The target is a DUF305 domain-containing protein from Nocardiaceae.

Target sequence: MDMGGQSTPSATTSAPARTGFNNADVSFLDMMYPHHSQAVDMARFVPSRSQNEQVRTLASGIMNAQAPEMQQISKLLQSFGKPAPVVGAQQMPGMPGMMSTEDMTALQGLSGKDFDRKWLQMMIDHHTGAITMANTELTSGANTDAIAFAKGIVAAQQTEIDQMRALLGSS

Starting minibinder: PSEEDIQMAEAYKIIVDDLDEFASDAKRKARRTGSPGDIDLYKRTVASLRRYVGFLLETLERMQ

Predicted starting complex, target first:
């Protein structure tokens, strides 16, 4: 009979498939909400500054995709018992692809083709940052709804990046 | 009104409705707890709501 003091291996804590979420899920959602809010702000600048119908249509399409996604983020955080993040003072410098106050001010000072080019480049950088955050969620998250949301962001925003690059190339 | 303005108004309506629900929840929590953090969250949520209502109204004015 061997009842000796064998050390037991540490039980691996595994997130249950449906009970929850982890800190990566929450961090992703908390960062993506203000990130999306900035994209909506950038899209709002377009109607008064761009005469390019493809840029105007793209900006409207981005706003239409991202506003429901902001609501989806809010509902997920609510389902985790977390407060929804709010825009404004809660924006965190250093999130991938976020525009600085100086960038946003410079953009608003432009019009016509100069605005279009700067807006497209800034929005590509912004989307690239969103994809970076979404890929971190795919690697580290546990919540199946947040992961599915992140997969949707990667696919949709890559398509929009391709469209924006095409518009930059056509001058 | 342009299709772009219609779509922007619909997007802003979604954001406004979402923030209105959060403002109501934040208000109830602030009244219940009285904590400075809960009161601050309520105030920031209301400020965000007012901002997006302003954007919605600007868009609707363009659609006339």
């Amino acid at each position: 009979m061997d009842m000796g003091g064998q050390s037991t291996p540490s039980a691996t804590t595994s997130a249950p498939a449906r009970t929850g979420f982890n800190n990566a899920d929450v961090s992703f959602l908390d960062m993506m909400y203000p990130h999306h809010s900035q994209a909506v702000d950038m899209a709002r600048f377009v109607p008064s500054r761009s005469q390019n119908e493809q840029v105007r249509t793209l900006a409207s399409g981005i706003m239409n995709a991202q506003a429901p996604e902001m609501q989806q983020i809010s509902k997920l955080l609510q389902s985790f018992g977390k407060p929804a993040p709010v825009v404004g003072a809660q924006q965190m410098p250093g999130m991938p692809g976020m525009m600085s106050t100086e960038d946003m001010t410079a953009l608003q000072g432009l019009s016509g083709k100069d605005f279009d080019r700067k807006w497209l480049q800034m929005m590509i950088d912004h989307h690239t940052g969103a994809i970076t955050m979404a890929n971190t969620e795919l690697t580290s998250g546990a919540n199946t709804d947040a992961i599915a949301f992140a997969k949707g962001i990667v696919a949709a925003q890559q398509t929009e990046i391709d469209q924006m690059r095409a518009l930059l190339g056509s001058s | 009104p342009s299709e772009e303005d219609i779509q922007m108004a619909e997007a802003y309506k979604i954001i406004v409705d979402d923030l209105d629900e959060f403002a109501s929840d934040a208000k109830r929590k602030a009244r219940r707890t009285g904590s400075p953090g809960d009161i601050d969250l309520y105030k920031r949520t209301v400020a965000s709501l007012r901002r997006y209502v302003g954007f919605l109204l600007e868009t609707l004015e363009r659609m006339q």

Every structure here, and every rise or fall in binding, comes from computation, with no measurement to confirm it.

## Positions 55 and 62

What happens if the binder's second helix takes two substitutions, phenylalanine 55 to leucine and arginine 62 to serine? Phe55 rests against the target's Arg44, while Arg62 only grazes the target's Pro47. Predicted affinity is about unchanged, so the starting design remains the parent sequence. Leu55 still meets the target's Arg44, and Ser62 has no lasting partner.

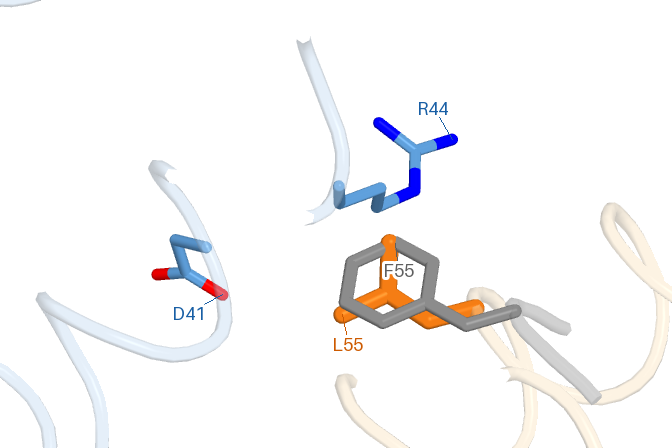
Phenylalanine 55 to leucine near the target's Asp41 and Arg44, with the old side chain gray, the new one orange and target residues blue. Dashes in these pictures mark polar contacts in a single prediction; the text goes by what most predictions agree on, which may be fewer bonds.

## Positions 14 and 18

On the first helix, Ile14 lies against the target's Pro68 and Gln71, and Asp18 touches its Gln71 and hydrogen-bonds to its Ser74. How do isoleucine 14 to valine and aspartate 18 to glutamate fare together? Predicted affinity is far lower, and both are dropped. The mutant cannot be placed reliably on the target. Each substitution changes size by one carbon, which may matter in a close fit, but their effects cannot be separated.

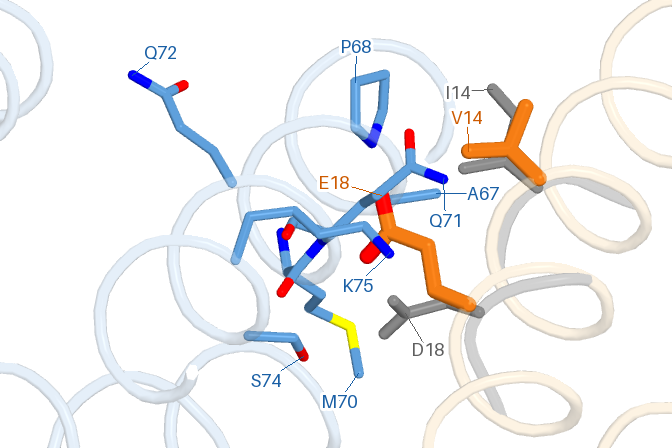
Isoleucine 14 to valine and aspartate 18 to glutamate, laid onto the parent's pose near the target's Pro68, Gln71 and Ser74.

## Positions 14 and 55

What about isoleucine 14 to leucine, facing the target's Pro68 and Gln71, with phenylalanine 55 to alanine, facing its Arg44? This mutant has much lower predicted affinity and is discarded. Again no trustworthy binding arrangement emerges. Altered branching, the missing ring or both could be responsible.

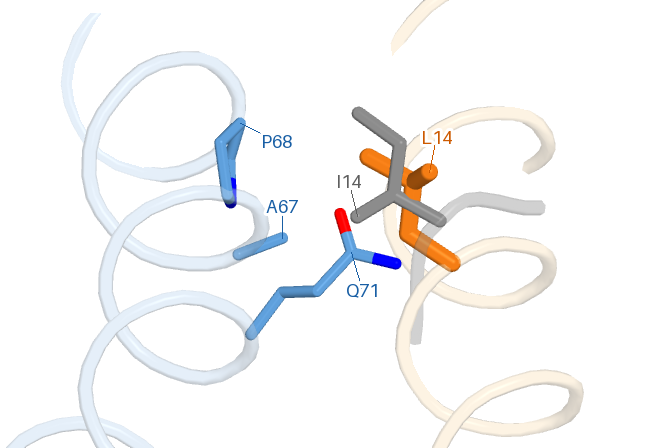
Isoleucine 14 to leucine beside the target's Ala67, Pro68 and Gln71.

## Positions 44 and 55

The binder's own Arg44 brushes the target's Val86, while Phe55 leans on the target's Arg44. What follows from arginine 44 to tyrosine plus phenylalanine 55 to glutamate? Predicted affinity is lower, and the parent sequence stays. Yet Tyr44 settles against the target's Val86 and Ala89, and Glu55 forms a salt bridge with its Arg44. These added contacts do not explain the decline.

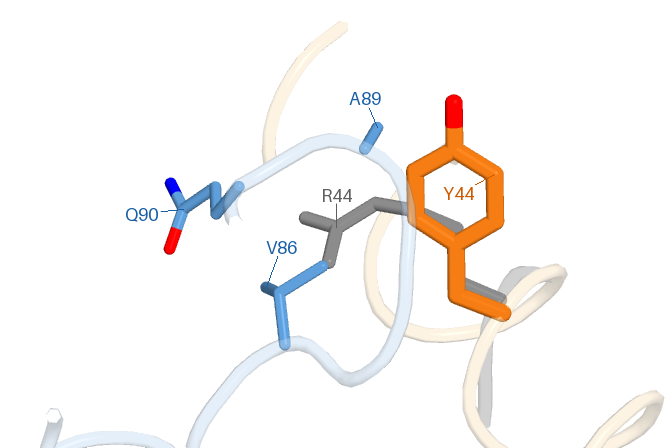
Arginine 44 to tyrosine near the target's Val86, Ala89 and Gln90.

## Position 55

What does phenylalanine 55 to tyrosine do alone, adding a hydroxyl to the ring that lies on the target's Arg44? Predicted affinity holds roughly level, and the substitution is not adopted. Tyr55 keeps that packing, and its hydroxyl finds no steady target partner.

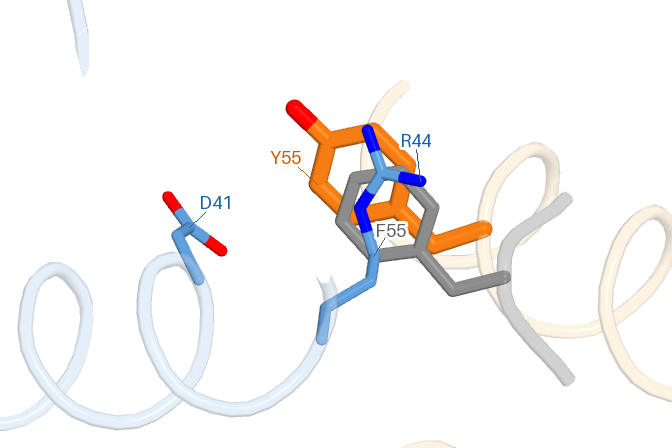
Phenylalanine 55 to tyrosine beside the target's Asp41 and Arg44.

## Position 58

The binder's Glu58 forms a salt bridge with the target's Arg44. How does glutamate 58 to lysine affect the pairing? The result is lower predicted affinity, so glutamate stays. Lys58 makes no stable target contact, probably because an attraction has given way to two positive charges.

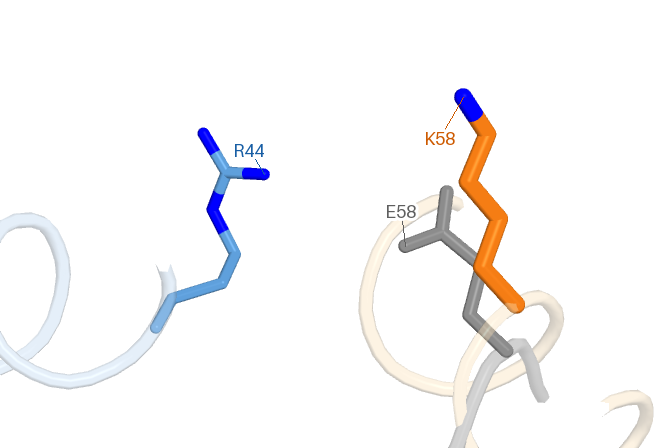
Glutamate 58 to lysine near the target's Arg44.

## Position 51

The binder's Arg51 forms a salt bridge with the target's Asp41. What comes of arginine 51 to lysine? Predicted affinity is higher, and this mutant becomes the parent sequence. Lys51 keeps the bridge, while the binder's distant Glu4 no longer sits close to the target's like-charged Glu53. A small shift in seating may help, though the contacts leave the cause uncertain.

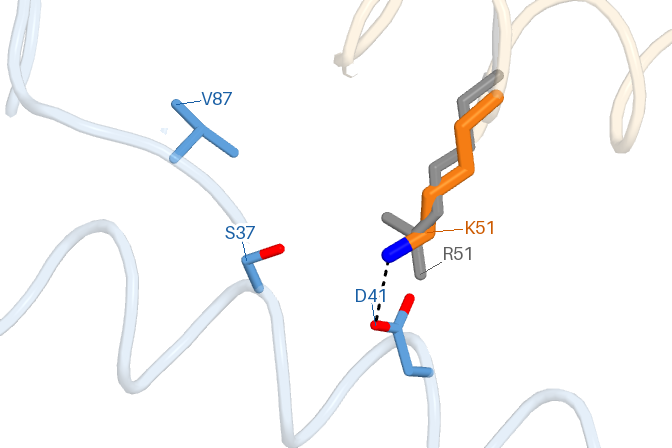
Arginine 51 to lysine among the target's Ser37, Asp41 and Val87.

## Position 58 with Lys51

In the new parent, Glu58 still pairs with the target's Arg44. What does glutamate 58 to lysine do here? Once more predicted affinity is lower, and the substitution is rejected. The salt bridge disappears again, strengthening the inference that this site favors a negative charge.

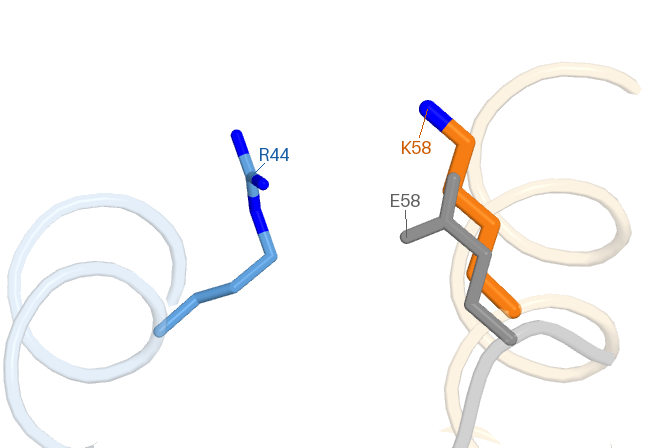
Glutamate 58 to lysine in the Lys51 background, near the target's Arg44.

## Positions 8 and 22

The binder's Met8 touches the target's Pro47 and Met63, and Phe22 covers its Tyr33, Ser74, Ala84 and Pro85. What if we combine methionine 8 to leucine and phenylalanine 22 to leucine? Predicted affinity scarcely moves, and neither is kept. Leu8 retains the target's Met63, and Leu22 its Ser74 and Ala84. The binder's Tyr12 gains a hydrogen bond to the target's Arg44, perhaps offsetting the lost packing.

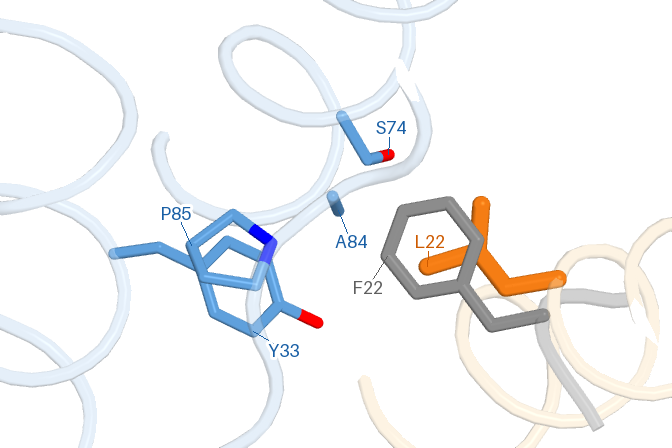
Phenylalanine 22 to leucine among the target's Tyr33, Ser74, Ala84 and Pro85.

## Position 51 and an amide

How does lysine 51 to glutamine play out, given the lysine's salt bridge to the target's Asp41? The mutant's predicted affinity is lower, so lysine remains. Gln51 has no steady partner. The binder's Glu58 also loses the target's Arg44, and Asp18 stops packing on the target's Gln71, so the cost may arise beyond position 51.

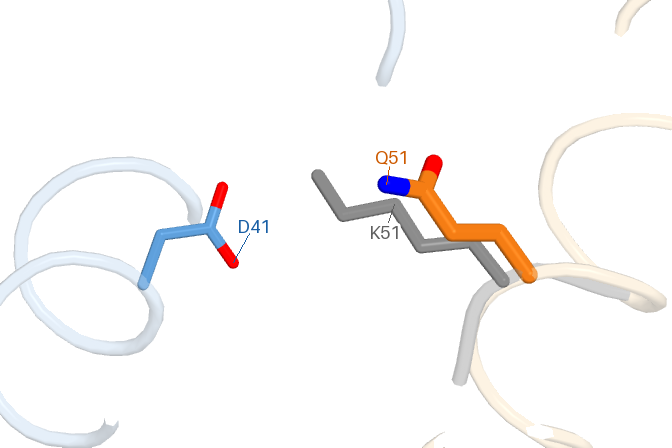
Lysine 51 to glutamine near the target's Asp41.

## Positions 7 and 14

The binder's Gln7 rests on the target's Asn64, and Ile14 on its Ala67, Pro68 and Gln71. What do glutamine 7 to arginine and isoleucine 14 to leucine bring? Predicted affinity is far lower, and both are abandoned. Arg7 keeps its neighbor, but Leu14 loses the target's Ala67. All three mutants altering Ile14 fare very poorly, suggesting that its shape matters, although each carries a second substitution.

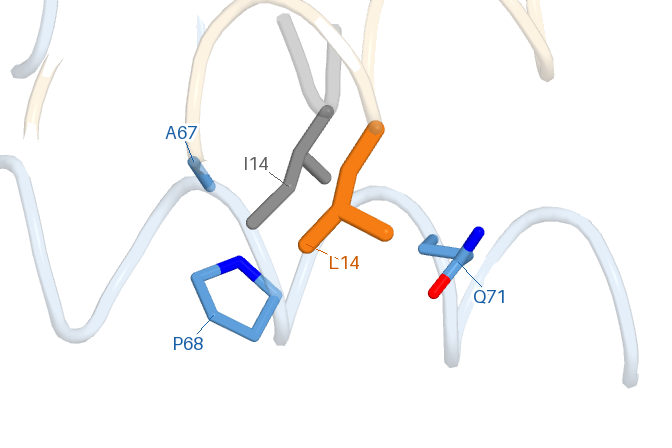
Isoleucine 14 to leucine in the Lys51 background, beside the target's Ala67, Pro68 and Gln71.

## Positions 12 and 55

The binder's Tyr12 and Phe55 both press on the target's Arg44. What happens with tyrosine 12 to leucine and phenylalanine 55 to tyrosine? This pair gives higher predicted affinity and enters the parent sequence. Leu12 packs against the target's Met63, while Tyr55 lies on its Asp41 and Arg44 and hydrogen-bonds to that aspartate. Tyr55 alone made little difference earlier, so it may need Leu12 or Lys51, or Leu12 may supply the gain itself.

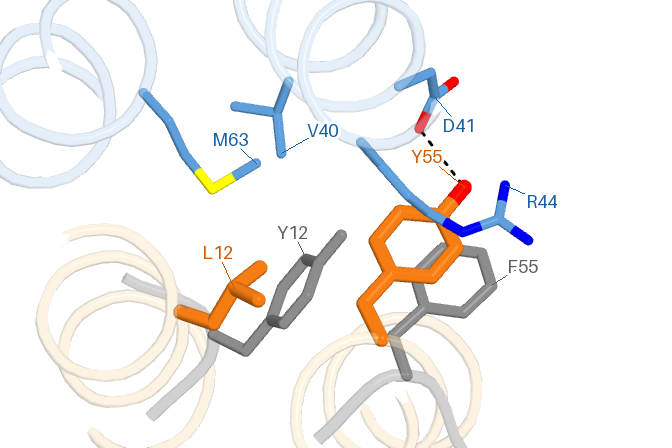
Tyrosine 12 to leucine and phenylalanine 55 to tyrosine near the target's Val40, Asp41, Arg44 and Met63.

## Position 15

The binder's Ile15 nestles among the target's Val40, Ala67 and Met70. How does isoleucine 15 to methionine compare? Predicted affinity is lower, leaving isoleucine in place. Met15 loses the target's Val40, and the binder's Ser48 loses a hydrogen bond to the backbone of the target's Val87. A branched side chain probably fills this hydrophobic patch better than a flexible, unbranched one.

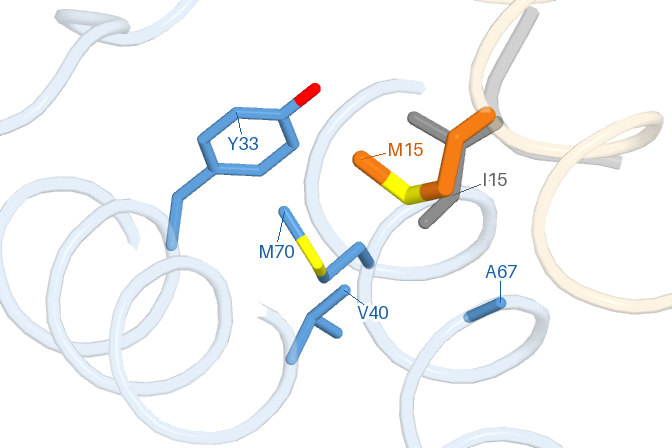
Isoleucine 15 to methionine among the target's Tyr33, Val40, Ala67 and Met70.

## Position 55 with Leu12

With Tyr55 engaging the target's Asp41 and Arg44, what does tyrosine 55 to leucine do? Predicted affinity is much lower, and tyrosine is retained. Leu55 reaches only the arginine, giving up both packing and a hydrogen bond at the aspartate. Leucine was tolerated in the first mutant, so the penalty seems to depend on context, perhaps because the binder no longer has Tyr12 nearby.

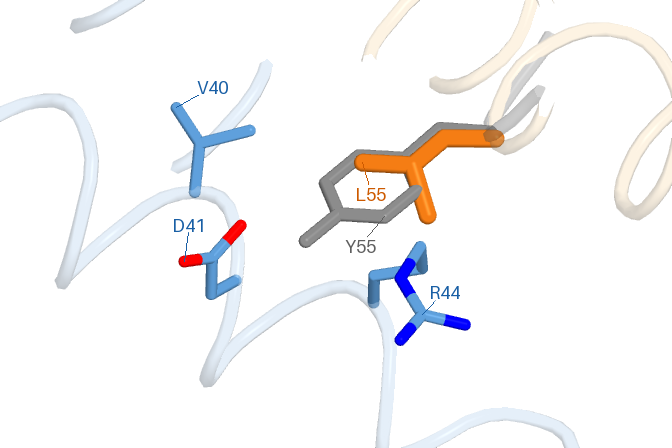
Tyrosine 55 to leucine near the target's Val40, Asp41 and Arg44.

## Position 22

The binder's Phe22 now lies against the target's Ser74 and Ala84. Where does phenylalanine 22 to arginine lead? It leads to higher predicted affinity and a new parent sequence. Arg22 keeps both contacts and hydrogen-bonds to the target's Tyr33 and to the backbone of its Ala84 and Pro85. Arginine's long stem probably preserves the packing while its tip satisfies polar groups that neither phenylalanine nor leucine can.

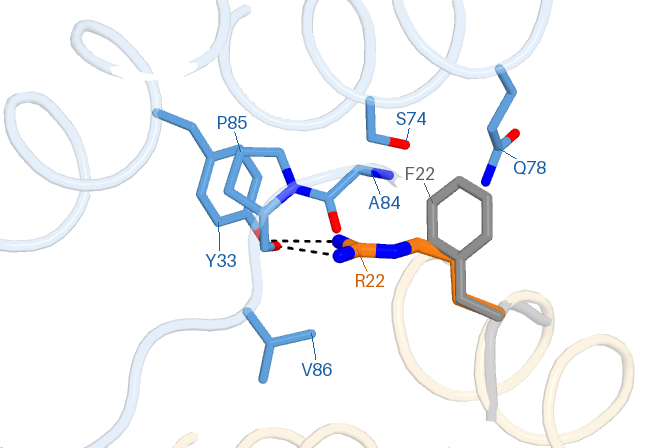
Phenylalanine 22 to arginine near the target's Tyr33, Ser74, Ala84 and Pro85.

## Position 51 and a methyl group

Lys51 still bridges to the target's Asp41, so what is the effect of lysine 51 to alanine? Predicted affinity is essentially the same, and the parent sequence stands. Ala51 has no lasting target contact, and the binder's Tyr55 also lets go of the target's Asp41. The contacts do not explain this tolerance, which cautions against blaming the glutamine result on lost charge alone.

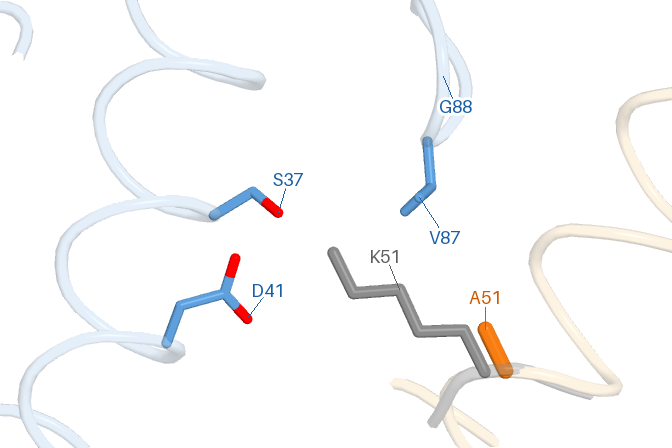
Lysine 51 to alanine near the target's Ser37, Asp41, Val87 and Gly88.

## What the predictions favor

The best design carries Leu12, Arg22, Lys51 and Tyr55. Its predicted affinity is far higher than the starting design's, and its interface is modelled with confidence.

Best sequence: PSEEDIQMAEALKIIVDDLDERASDAKRKARRTGSPGDIDLYKRTVASLRKYVGYLLETLERMQ

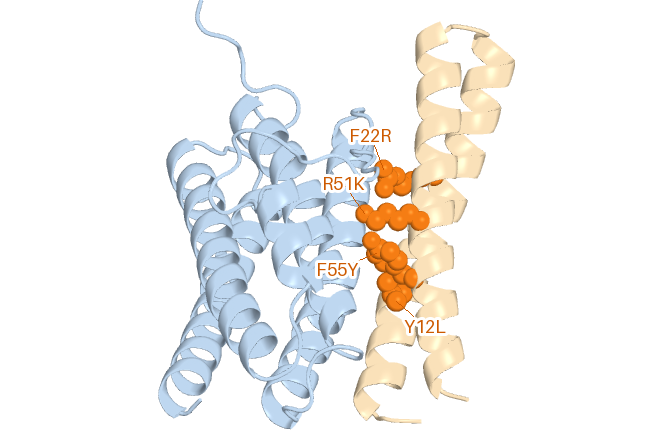
The whole complex, with the target pale blue, the binder pale orange and side chains that differ from the start as orange spheres.

On the binder's first helix, the predictions favor hydrophobic side chains at 8 and 12 against the target's Met63, isoleucine at 14 against its Pro68 and Gln71, and isoleucine at 15 among its Val40, Ala67 and Met70. Position 22 benefits from arginine, a long hydrogen-bond donor that reaches the target's Tyr33 and loop backbone.

On the second helix, they favor tyrosine at 55, alongside Leu12, and glutamate at 58, both facing the target's Arg44. Lysine outperforms arginine and glutamine at 51, although its salt bridge appears dispensable in the best design.

Avoid lysine at 58, methionine at 15 and, once Leu12 is present, leucine at 55. Treat changes to Ile14 with caution, and judge each substitution in its own parent sequence, since extra contacts alone do not guarantee higher predicted affinity.